The target was a dinitrogenase iron-molybdenum cofactor biosynthesis domain-containing protein from Thermodesulfobacteriota, and the sequence used may represent a single domain of it. The binder was a 63-residue helical minibinder.

Target sequence: MNIAIAVDGDSMESTVAEQFELCRNLLIVNAETMGVTTIPNAEKSLDLAGQKLAESVLQYDCEAVITCLIRPTAFELIAGACVTRFLGKGLDATTAMELMHSNRLELIRDANGGQSCGGAHHHH

Starting binder sequence: MTRAEKIMKGAEEMRESILRKLENGELTKLDMRFFIGRVKRHGLGDWEDYFTEEEIEALRPYL

Folding the sequences together gives this model.
Amino acid sequence: MNIAIAVDGDSMESTVAEQFELCRNLLIVNAETMGVTTIPNAEKSLDLAGQKLAESVLQYDCEAVITCLIRPTAFELIAGACVTRFLGKGLDATTAMELMHSNRLELIRDANGGQSCGGAHHHH
Amino acid sequence: MTRAEKIMKGAEEMRESILRKLENGELTKLDMRFFIGRVKRHGLGDWEDYFTEEEIEALRPYL
Repeated sequence: MNIAIAVDGDSMESTVAEQFELCRNLLIVNAETMGVTTIPNAEKSLDLAGQKLAESVLQYDCEAVITCLIRPTAFELIAGACVTRFLGKGLDATTAMELMHSNRLELIRDANGGQSCGGAHHHH
Repeated sequence: MTRAEKIMKGAEEMRESILRKLENGELTKLDMRFFIGRVKRHGLGDWEDYFTEEEIEALRPYL
């Protein structure tokens, strides 16, 4: 069972990223072995970064993602694949995983990381 | 083992884990959420297809 954690560093001691698309790395954690695969976030565009990170979540067959803010593009890919999203604000990755397992993390039910939704679709 | 066989084996192992946890009083709503998500994600039918009617009723509080 794999859990994806967006972090502002490169290890399980790192803080959960405040914005999914701006994380330094995505950690893919095997919950049985505690083995960690580190996926660098190399994209500068927020929506492309979100797409690439979400594709990695799906490629590794993750059951959940832990982050704070997440934009609609990444949210829709992850939620549409029935992958659970948990809010990890103010936590390091290890603590966030422990709290997820004890059912103490809040769910992210809607995209919350901003999008230009007031852009081309607004008439006034 | 093929990709399809690995996916089916993973679902079967998770099914067995759910029943074991239910019997031992260790099952959580998170266990069920992950199983339901896995079945949907891989197009493996409905989660109810993996359990007897008696088991489905016992699992319902964990939905």

The site on the target combined an acidic loop bearing Asp61 and Glu63, a neighbouring stretch from Ala81 to Thr84, and a largely nonpolar patch that included Met1, Ile3, Ala64, Phe86 and Met100. The starting binder lay against it with its second helix. All structures were computed, and each effect came from comparing predicted interfaces rather than from measurement.

## Trial 1: Positions 33 and 41

Predicted affinity following the binder mutations Arg33 to Glu and Arg41 to Leu turned out far lower. In the starting design, Arg33 had rested against the target's Thr84, while Arg41 had formed salt bridges with its Asp61 and Glu63 and leaned on its Ala81. The variant could not be placed reliably on the target. Removing positive charge near an acidic loop was a plausible cause, but the effects of the two mutations could not be separated.

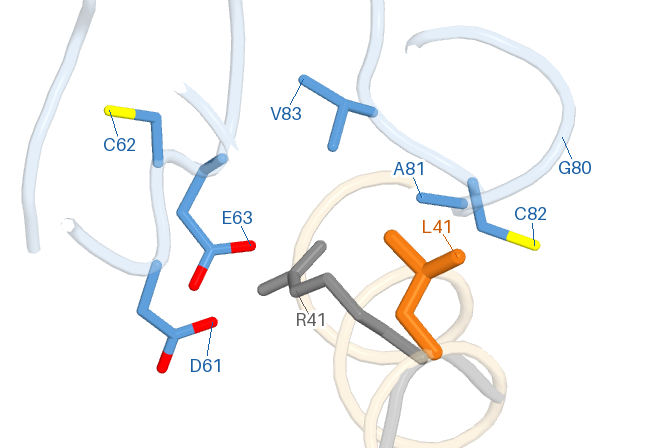
Arg41 to Leu, overlaid on the earlier pose near Asp61, Glu63 and Ala81, with the old side chain gray, the new one orange and target residues blue. Only one of the repeated predictions is pictured each time, with dashes for its possible hydrogen bonds; the description keeps to bonds found in a majority of the models.

## Trial 2: Position 10

The next mutation was Gly10 to Lys, in the binder's first helix, and it raised the predicted affinity. Neither residue made lasting contact with the target, although the binder's Arg41 now also touched the target's Val83. Lysine favors a helix more than glycine does and adds positive charge, so the benefit may have been indirect. This variant became the current lead.

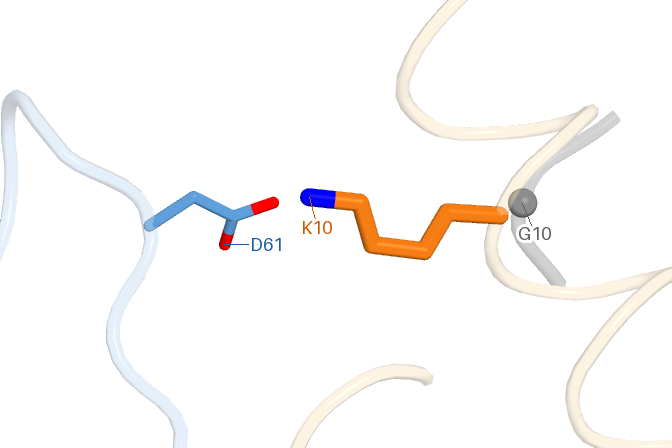
Gly10 to Lys, shown with the target's Asp61.

## Trial 3: Position 41

Bearing the Arg41 to Met mutation, the binder was predicted to bind far less strongly than the current lead, and the change was dropped. Arginine had paired with the target's Asp61 and Glu63 while lying against its Ala81 and Val83. Methionine is also long and flexible, but it is uncharged, and no dependable pose emerged. A long nonpolar chain apparently could not replace the charged guanidinium group.

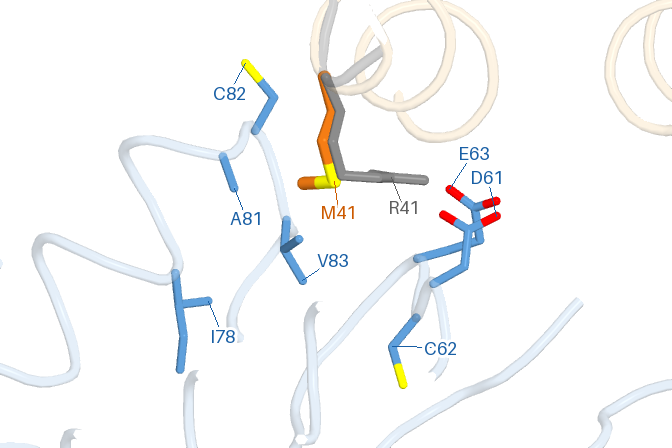
Arg41 to Met, overlaid on the earlier pose near the target's Asp61, Glu63, Ala81 and Val83.

## Trial 4: Position 33

In the Arg33 to Phe variant, the binder's modelled hold on the target was much weaker. In the current lead, Arg33 both lay against the target's Thr84 and formed a hydrogen bond with it. Phenylalanine lost that bond and only grazed Thr84 and the target's Leu107, suggesting that a rigid ring fitted this spot poorly. The lead kept its arginine.

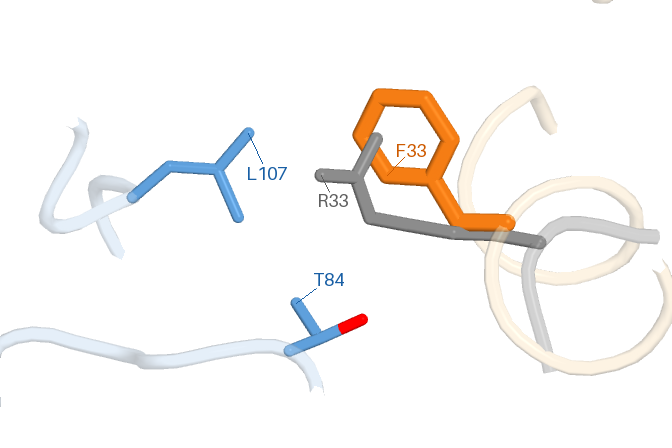
Arg33 to Phe, beside the target's Thr84 and Leu107.

## Trial 5: Positions 33 and 41

Computed affinity after Arg33 to Asp and Arg41 to Asp came out far lower, and neither mutation was kept. The arginines had engaged the target's Thr84 and acidic loop, respectively, whereas the variant had no credible placement. An aspartate at position 41 would be expected to repel the target's Asp61 and Glu63, although its share of the loss was not isolated.

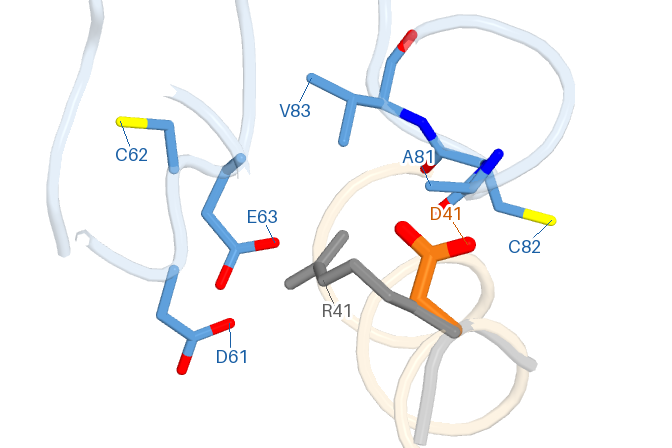
Arg41 to Asp, overlaid on the earlier pose near the target's Asp61 and Glu63.

## Trial 6: Positions 7 and 33

This trial combined Ile7 to Asn with Arg33 to Ile. Relative to the current lead, predicted affinity was sharply lowered, and the pair was discarded. Ile7, in the first helix, had brushed the target's Asp61, and asparagine made no consistent contact. Ile33 still lay against the target's Thr84 but could not form a hydrogen bond through its side chain. New contacts from the binder's Leu30 and Phe34 to the target's His101 and Met100, respectively, did not compensate. Either mutation could have been responsible.

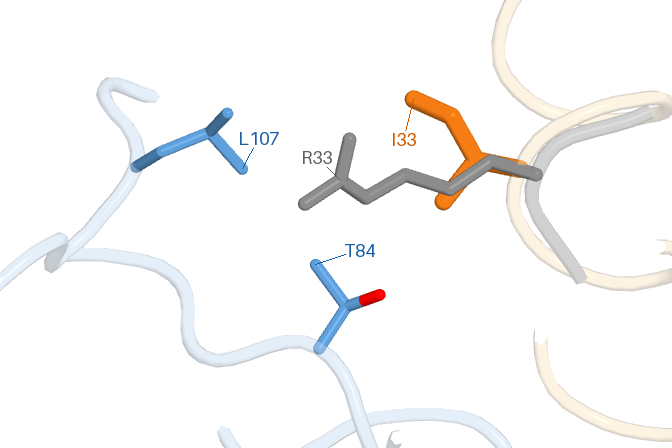
Arg33 to Ile, beside the target's Thr84 and Leu107.

## Trial 7: Position 38

Carrying Arg38 to Ile, the binder was expected to bind far less strongly, so the lead stood. Like Arg41 one helical turn away, Arg38 had formed salt bridges with the target's Asp61 and Glu63. Isoleucine offers a short, branched hydrocarbon to those carboxylates, and the complex could no longer be modelled with confidence. The loop seemed to need a positive partner here as well.

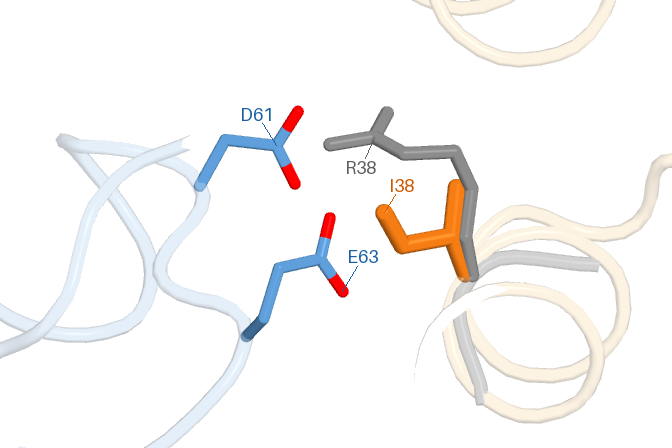
Arg38 to Ile, overlaid on the earlier pose near the target's Asp61 and Glu63.

## Trial 8: Position 38

In the Arg38 to Lys variant, the binder's predicted hold was stronger. Lysine preserved the salt bridges to the target's Asp61 and Glu63 and also settled against Glu63. Elsewhere, the binder's Arg3 gained hydrogen bonds to the target backbone at Leu58 and Gln59, and its Arg41 gained one at Cys82. The slimmer side chain may have let the binder seat more closely while retaining its charge. This design, with Lys10 and Lys38, became the current lead.

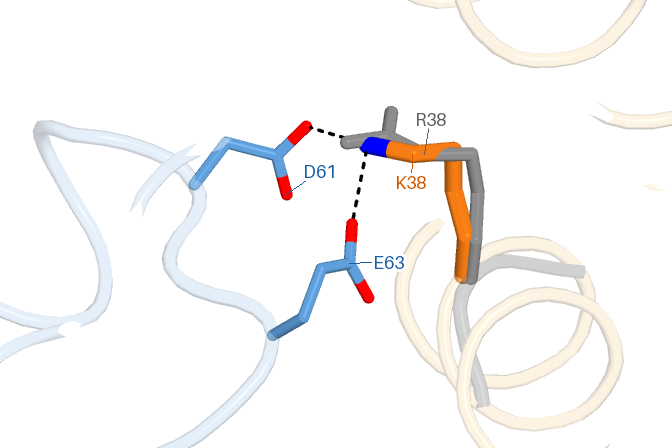
Arg38 to Lys, beside the target's Asp61 and Glu63.

## Trial 9: Position 30

Predicted affinity following Leu30 to Val turned out far lower, and the lead was unchanged. Leucine, in the second helix, had nestled against the target's Phe86 and Met100, while the shorter valine met its Asn103 instead. The binder also lost the backbone hydrogen bonds made by Arg3 and the packing of His42 against the target's Asp61. With the rest of this lead unaltered, the smaller residue appeared to shift the fit across the interface.

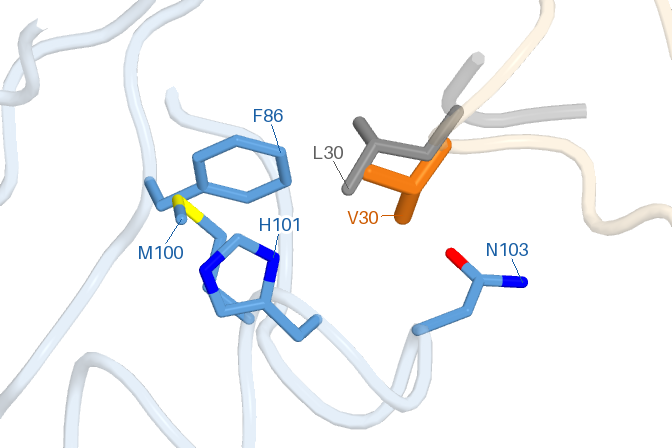
Leu30 to Val, among the target's Phe86, Met100, His101 and Asn103.

## Trial 10: Position 33

Next came Arg33 to Leu, which lowered the computed affinity relative to the current lead and was not adopted. In this lead Arg33 simply rested on the target's Thr84, and leucine did the same. The contacts therefore did not explain the decline, though the binder had lost a positive charge.

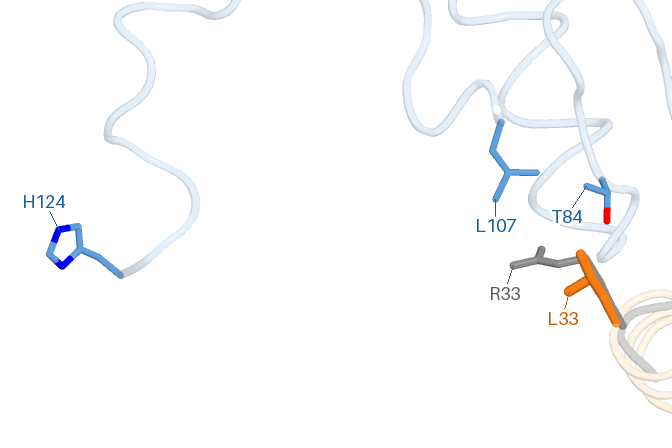
Arg33 to Leu, near the target's Thr84, Leu107 and His124.

## Trial 11: Positions 33 and 53

Bearing both Arg33 to Leu and Glu53 to Ala, the binder was predicted to bind less strongly. Leu33 again took over the contact with the target's Thr84. Position 53, in the binder's third helix, stayed clear of the target with either residue. Removing a negative charge there restored the binder's net charge but did not offset the leucine, and the lead remained in place.

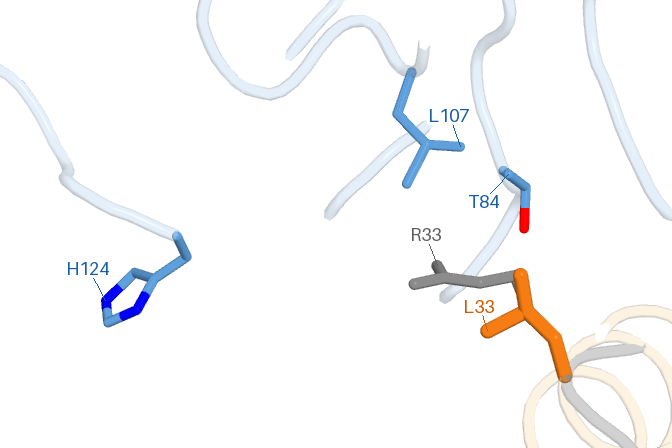
Arg33 to Leu in the variant also carrying Glu53 to Ala, near the target's Thr84, Leu107 and His124.

## Trial 12: Position 1

In the Met1 to Gln variant, the binder's modelled hold was essentially unchanged. This residue sat in a loop at the binder's amino terminus and had no lasting contact with the target in either form, which probably explained the tolerance. The lead retained methionine.

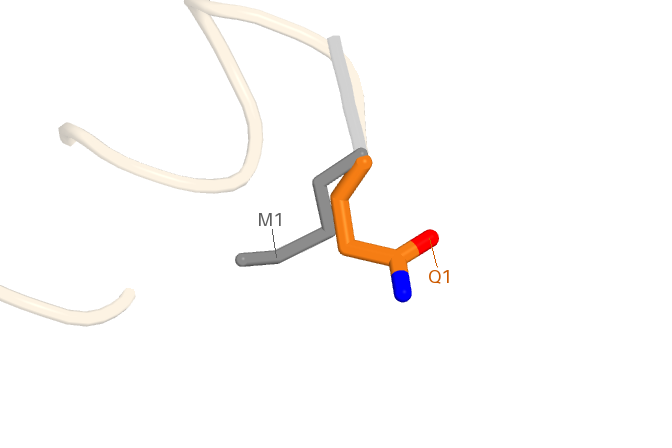
The binder's Met1 to Gln mutation, with no target residue close enough to be drawn.

## Trial 13: Positions 20 and 38

Computed affinity after Arg20 to Glu and Lys38 to Tyr came out far lower, and both were rejected. Position 20, in the first helix, did not engage the target before or after. Tyr38 merely skimmed the target's Asp61 and Glu63, with which lysine had formed salt bridges. The binder's Lys10 picked up a salt bridge to Glu63, but its Arg33 came near the target's like-charged Arg109. Its Arg3 also lost the backbone hydrogen bonds, and its Leu30 left the target's Met100. The uncharged ring looked ill suited to the acidic loop, but this trial could not apportion the loss.

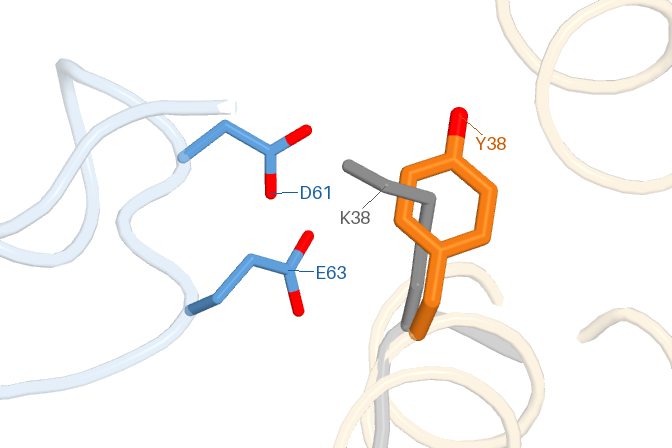
Lys38 to Tyr, beside the target's Asp61 and Glu63.

## Trial 14: Position 20

Arg20 to Glu was then tested alone, and it greatly lowered the predicted affinity. Although neither side chain had a stable contact with the target, the binder's Arg3 lost its hydrogen bonds to the target's Leu58 and Gln59, and its Lys38 no longer lay against Glu63. The charge reversal may have disturbed the binder's helices or weakened its attraction to the acidic site. The previous loss thus could not be assigned to tyrosine alone, and Arg20 stayed.

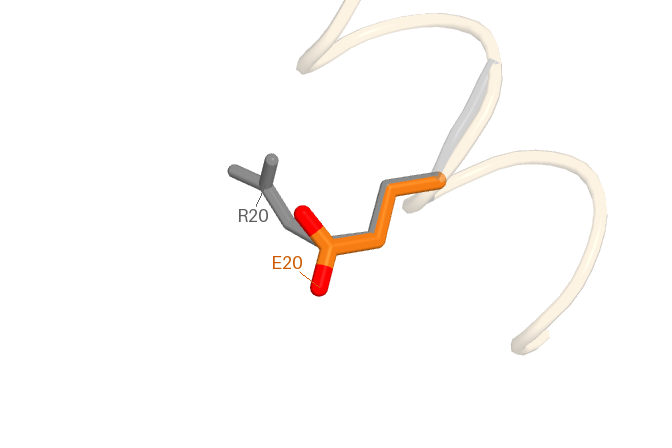
Arg20 to Glu, with the old binder overlaid on the new pose and no target residue close enough to be drawn.

## Trial 15: Positions 36 and 39

With Ile36 to His and Val39 to Leu, the binder was expected to bind about as strongly as the current lead, which was retained. Both positions lay in the second helix, but neither engaged the target before or after. The binder's Arg41 gained a hydrogen bond to the backbone of the target's Ala81, while its Phe34 lost contact with the target's Ile3 and its Arg33 approached the target's positive Arg85. These shifts may have offset one another.

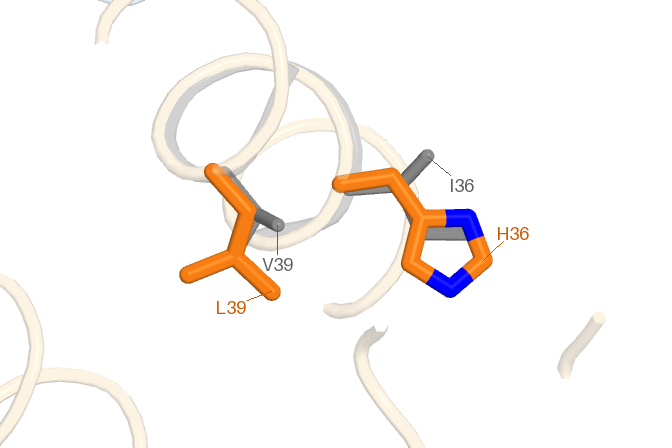
Ile36 to His and Val39 to Leu, with no target residue close enough to be drawn.

## Trial 16: Position 41

In the Arg41 to Tyr variant, the binder's predicted hold was far weaker. Arginine had joined the target's Asp61 and Glu63 through its charge, lain along Ala81 and Val83, and donated a hydrogen bond to the Cys82 backbone. Tyrosine can donate a hydrogen bond but carries no positive charge, and it yielded no trustworthy pose. As with methionine, size appeared to be no substitute for charge, and the lead kept Arg41.

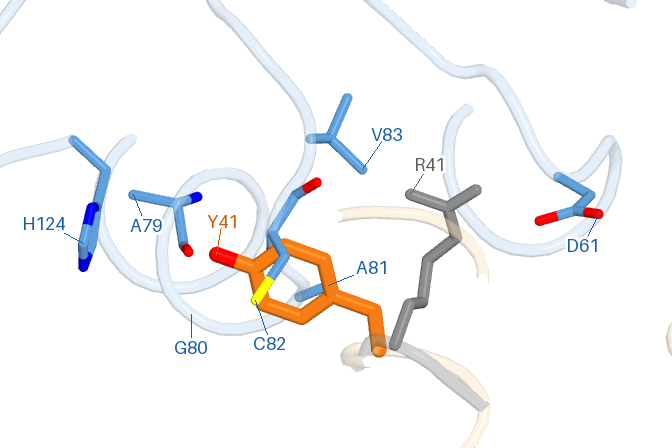
Arg41 to Tyr, overlaid on the earlier pose near the target's Asp61, Ala81, Cys82 and Val83.

## Trial 17: Positions 30 and 33

Predicted affinity following Leu30 to Val together with Arg33 to Leu turned out higher, although each had lowered it when made alone in the same lead. Val30 gave up the target's Met100 and met Asn103, as before, but this time kept contact with Phe86. Leu33 only grazed the target's Thr84, on which arginine had rested. The positions lie about one helical turn apart, so changing both may have allowed a fit that neither change reached separately. Both were carried into the new current lead.

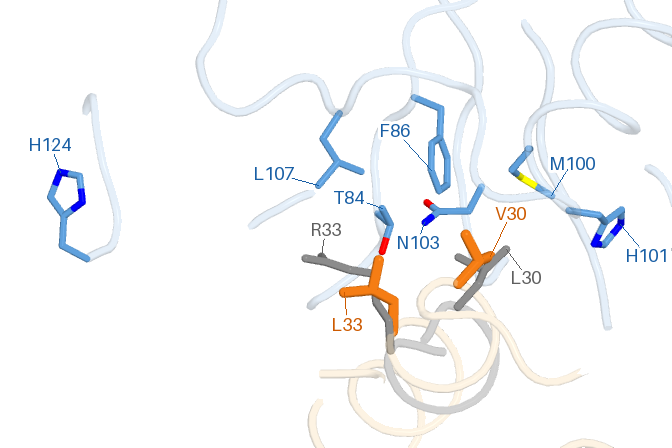
Leu30 to Val and Arg33 to Leu, near the target's Thr84, Phe86, Met100 and Asn103.

## Trial 18: Positions 34 and 37

This trial paired Phe34 to Val with Gly37 to Pro. Relative to the current lead, computed affinity was greatly lowered, and neither was kept. Phe34 had been surrounded by the target's Met1, Ile3, Glu63, Ala64, Phe86 and Met100, while Gly37 had lightly touched its Cys82. The variant found no convincing pose. Valine would fill much less of the nonpolar patch, and proline tends to disrupt a helix, so either could have caused the loss.

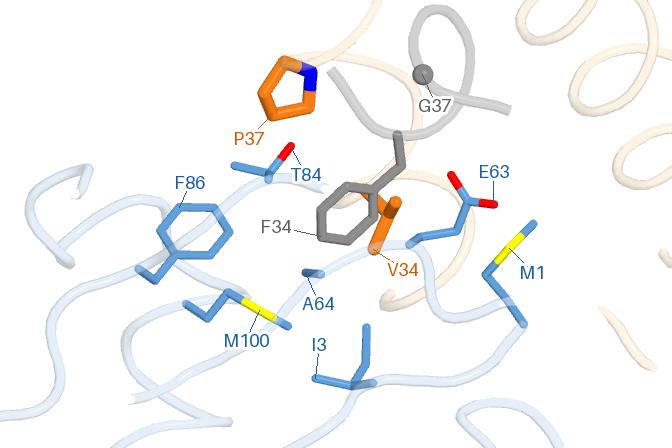
Phe34 to Val and Gly37 to Pro, overlaid near the target's Met1, Ile3, Glu63, Ala64, Phe86 and Met100.

The best design overall came from trial 17 and carried Gly10 to Lys, Leu30 to Val, Arg33 to Leu and Arg38 to Lys. Its interface was modelled with confidence, and its predicted binding was far stronger than that of the starting design.

Final binder sequence: MTRAEKIMKKAEEMRESILRKLENGELTKVDMLFFIGKVKRHGLGDWEDYFTEEEIEALRPYL

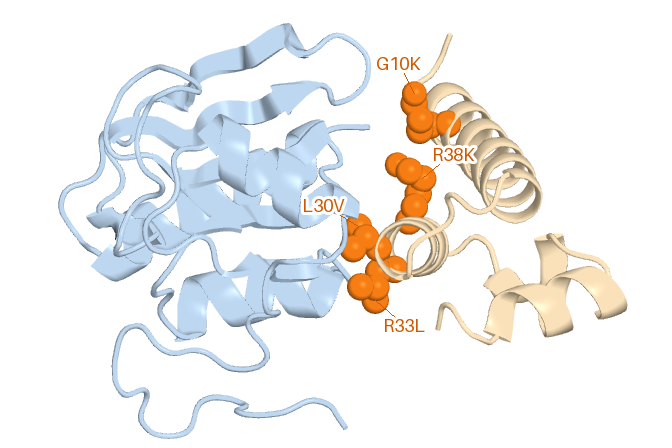
The final complex, with the target pale blue, the binder pale orange and the side chains that differ from the start shown as orange spheres.

The predictions favored a binder that presented positive charge to the target's Asp61 and Glu63, with lysine preferred at position 38 and arginine at position 41. Around these, the binder's His42 formed a hydrogen bond with Asp61, its Lys40 lay against the target's Cys82, and its Arg3 reached the backbone of the target's Gln59. The large aromatic Phe34 occupied the nonpolar patch, although it was never changed alone. Beside it, Val30 and Leu33 were favored only as a pair. Away from direct contact, lysine was preferred to glycine at position 10.

The predictions argued against uncharged or acidic residues at positions 38 and 41, phenylalanine at position 33, and charge reversal at position 20. They also disfavored a smaller residue at position 34 combined with proline at position 37 of the binding helix.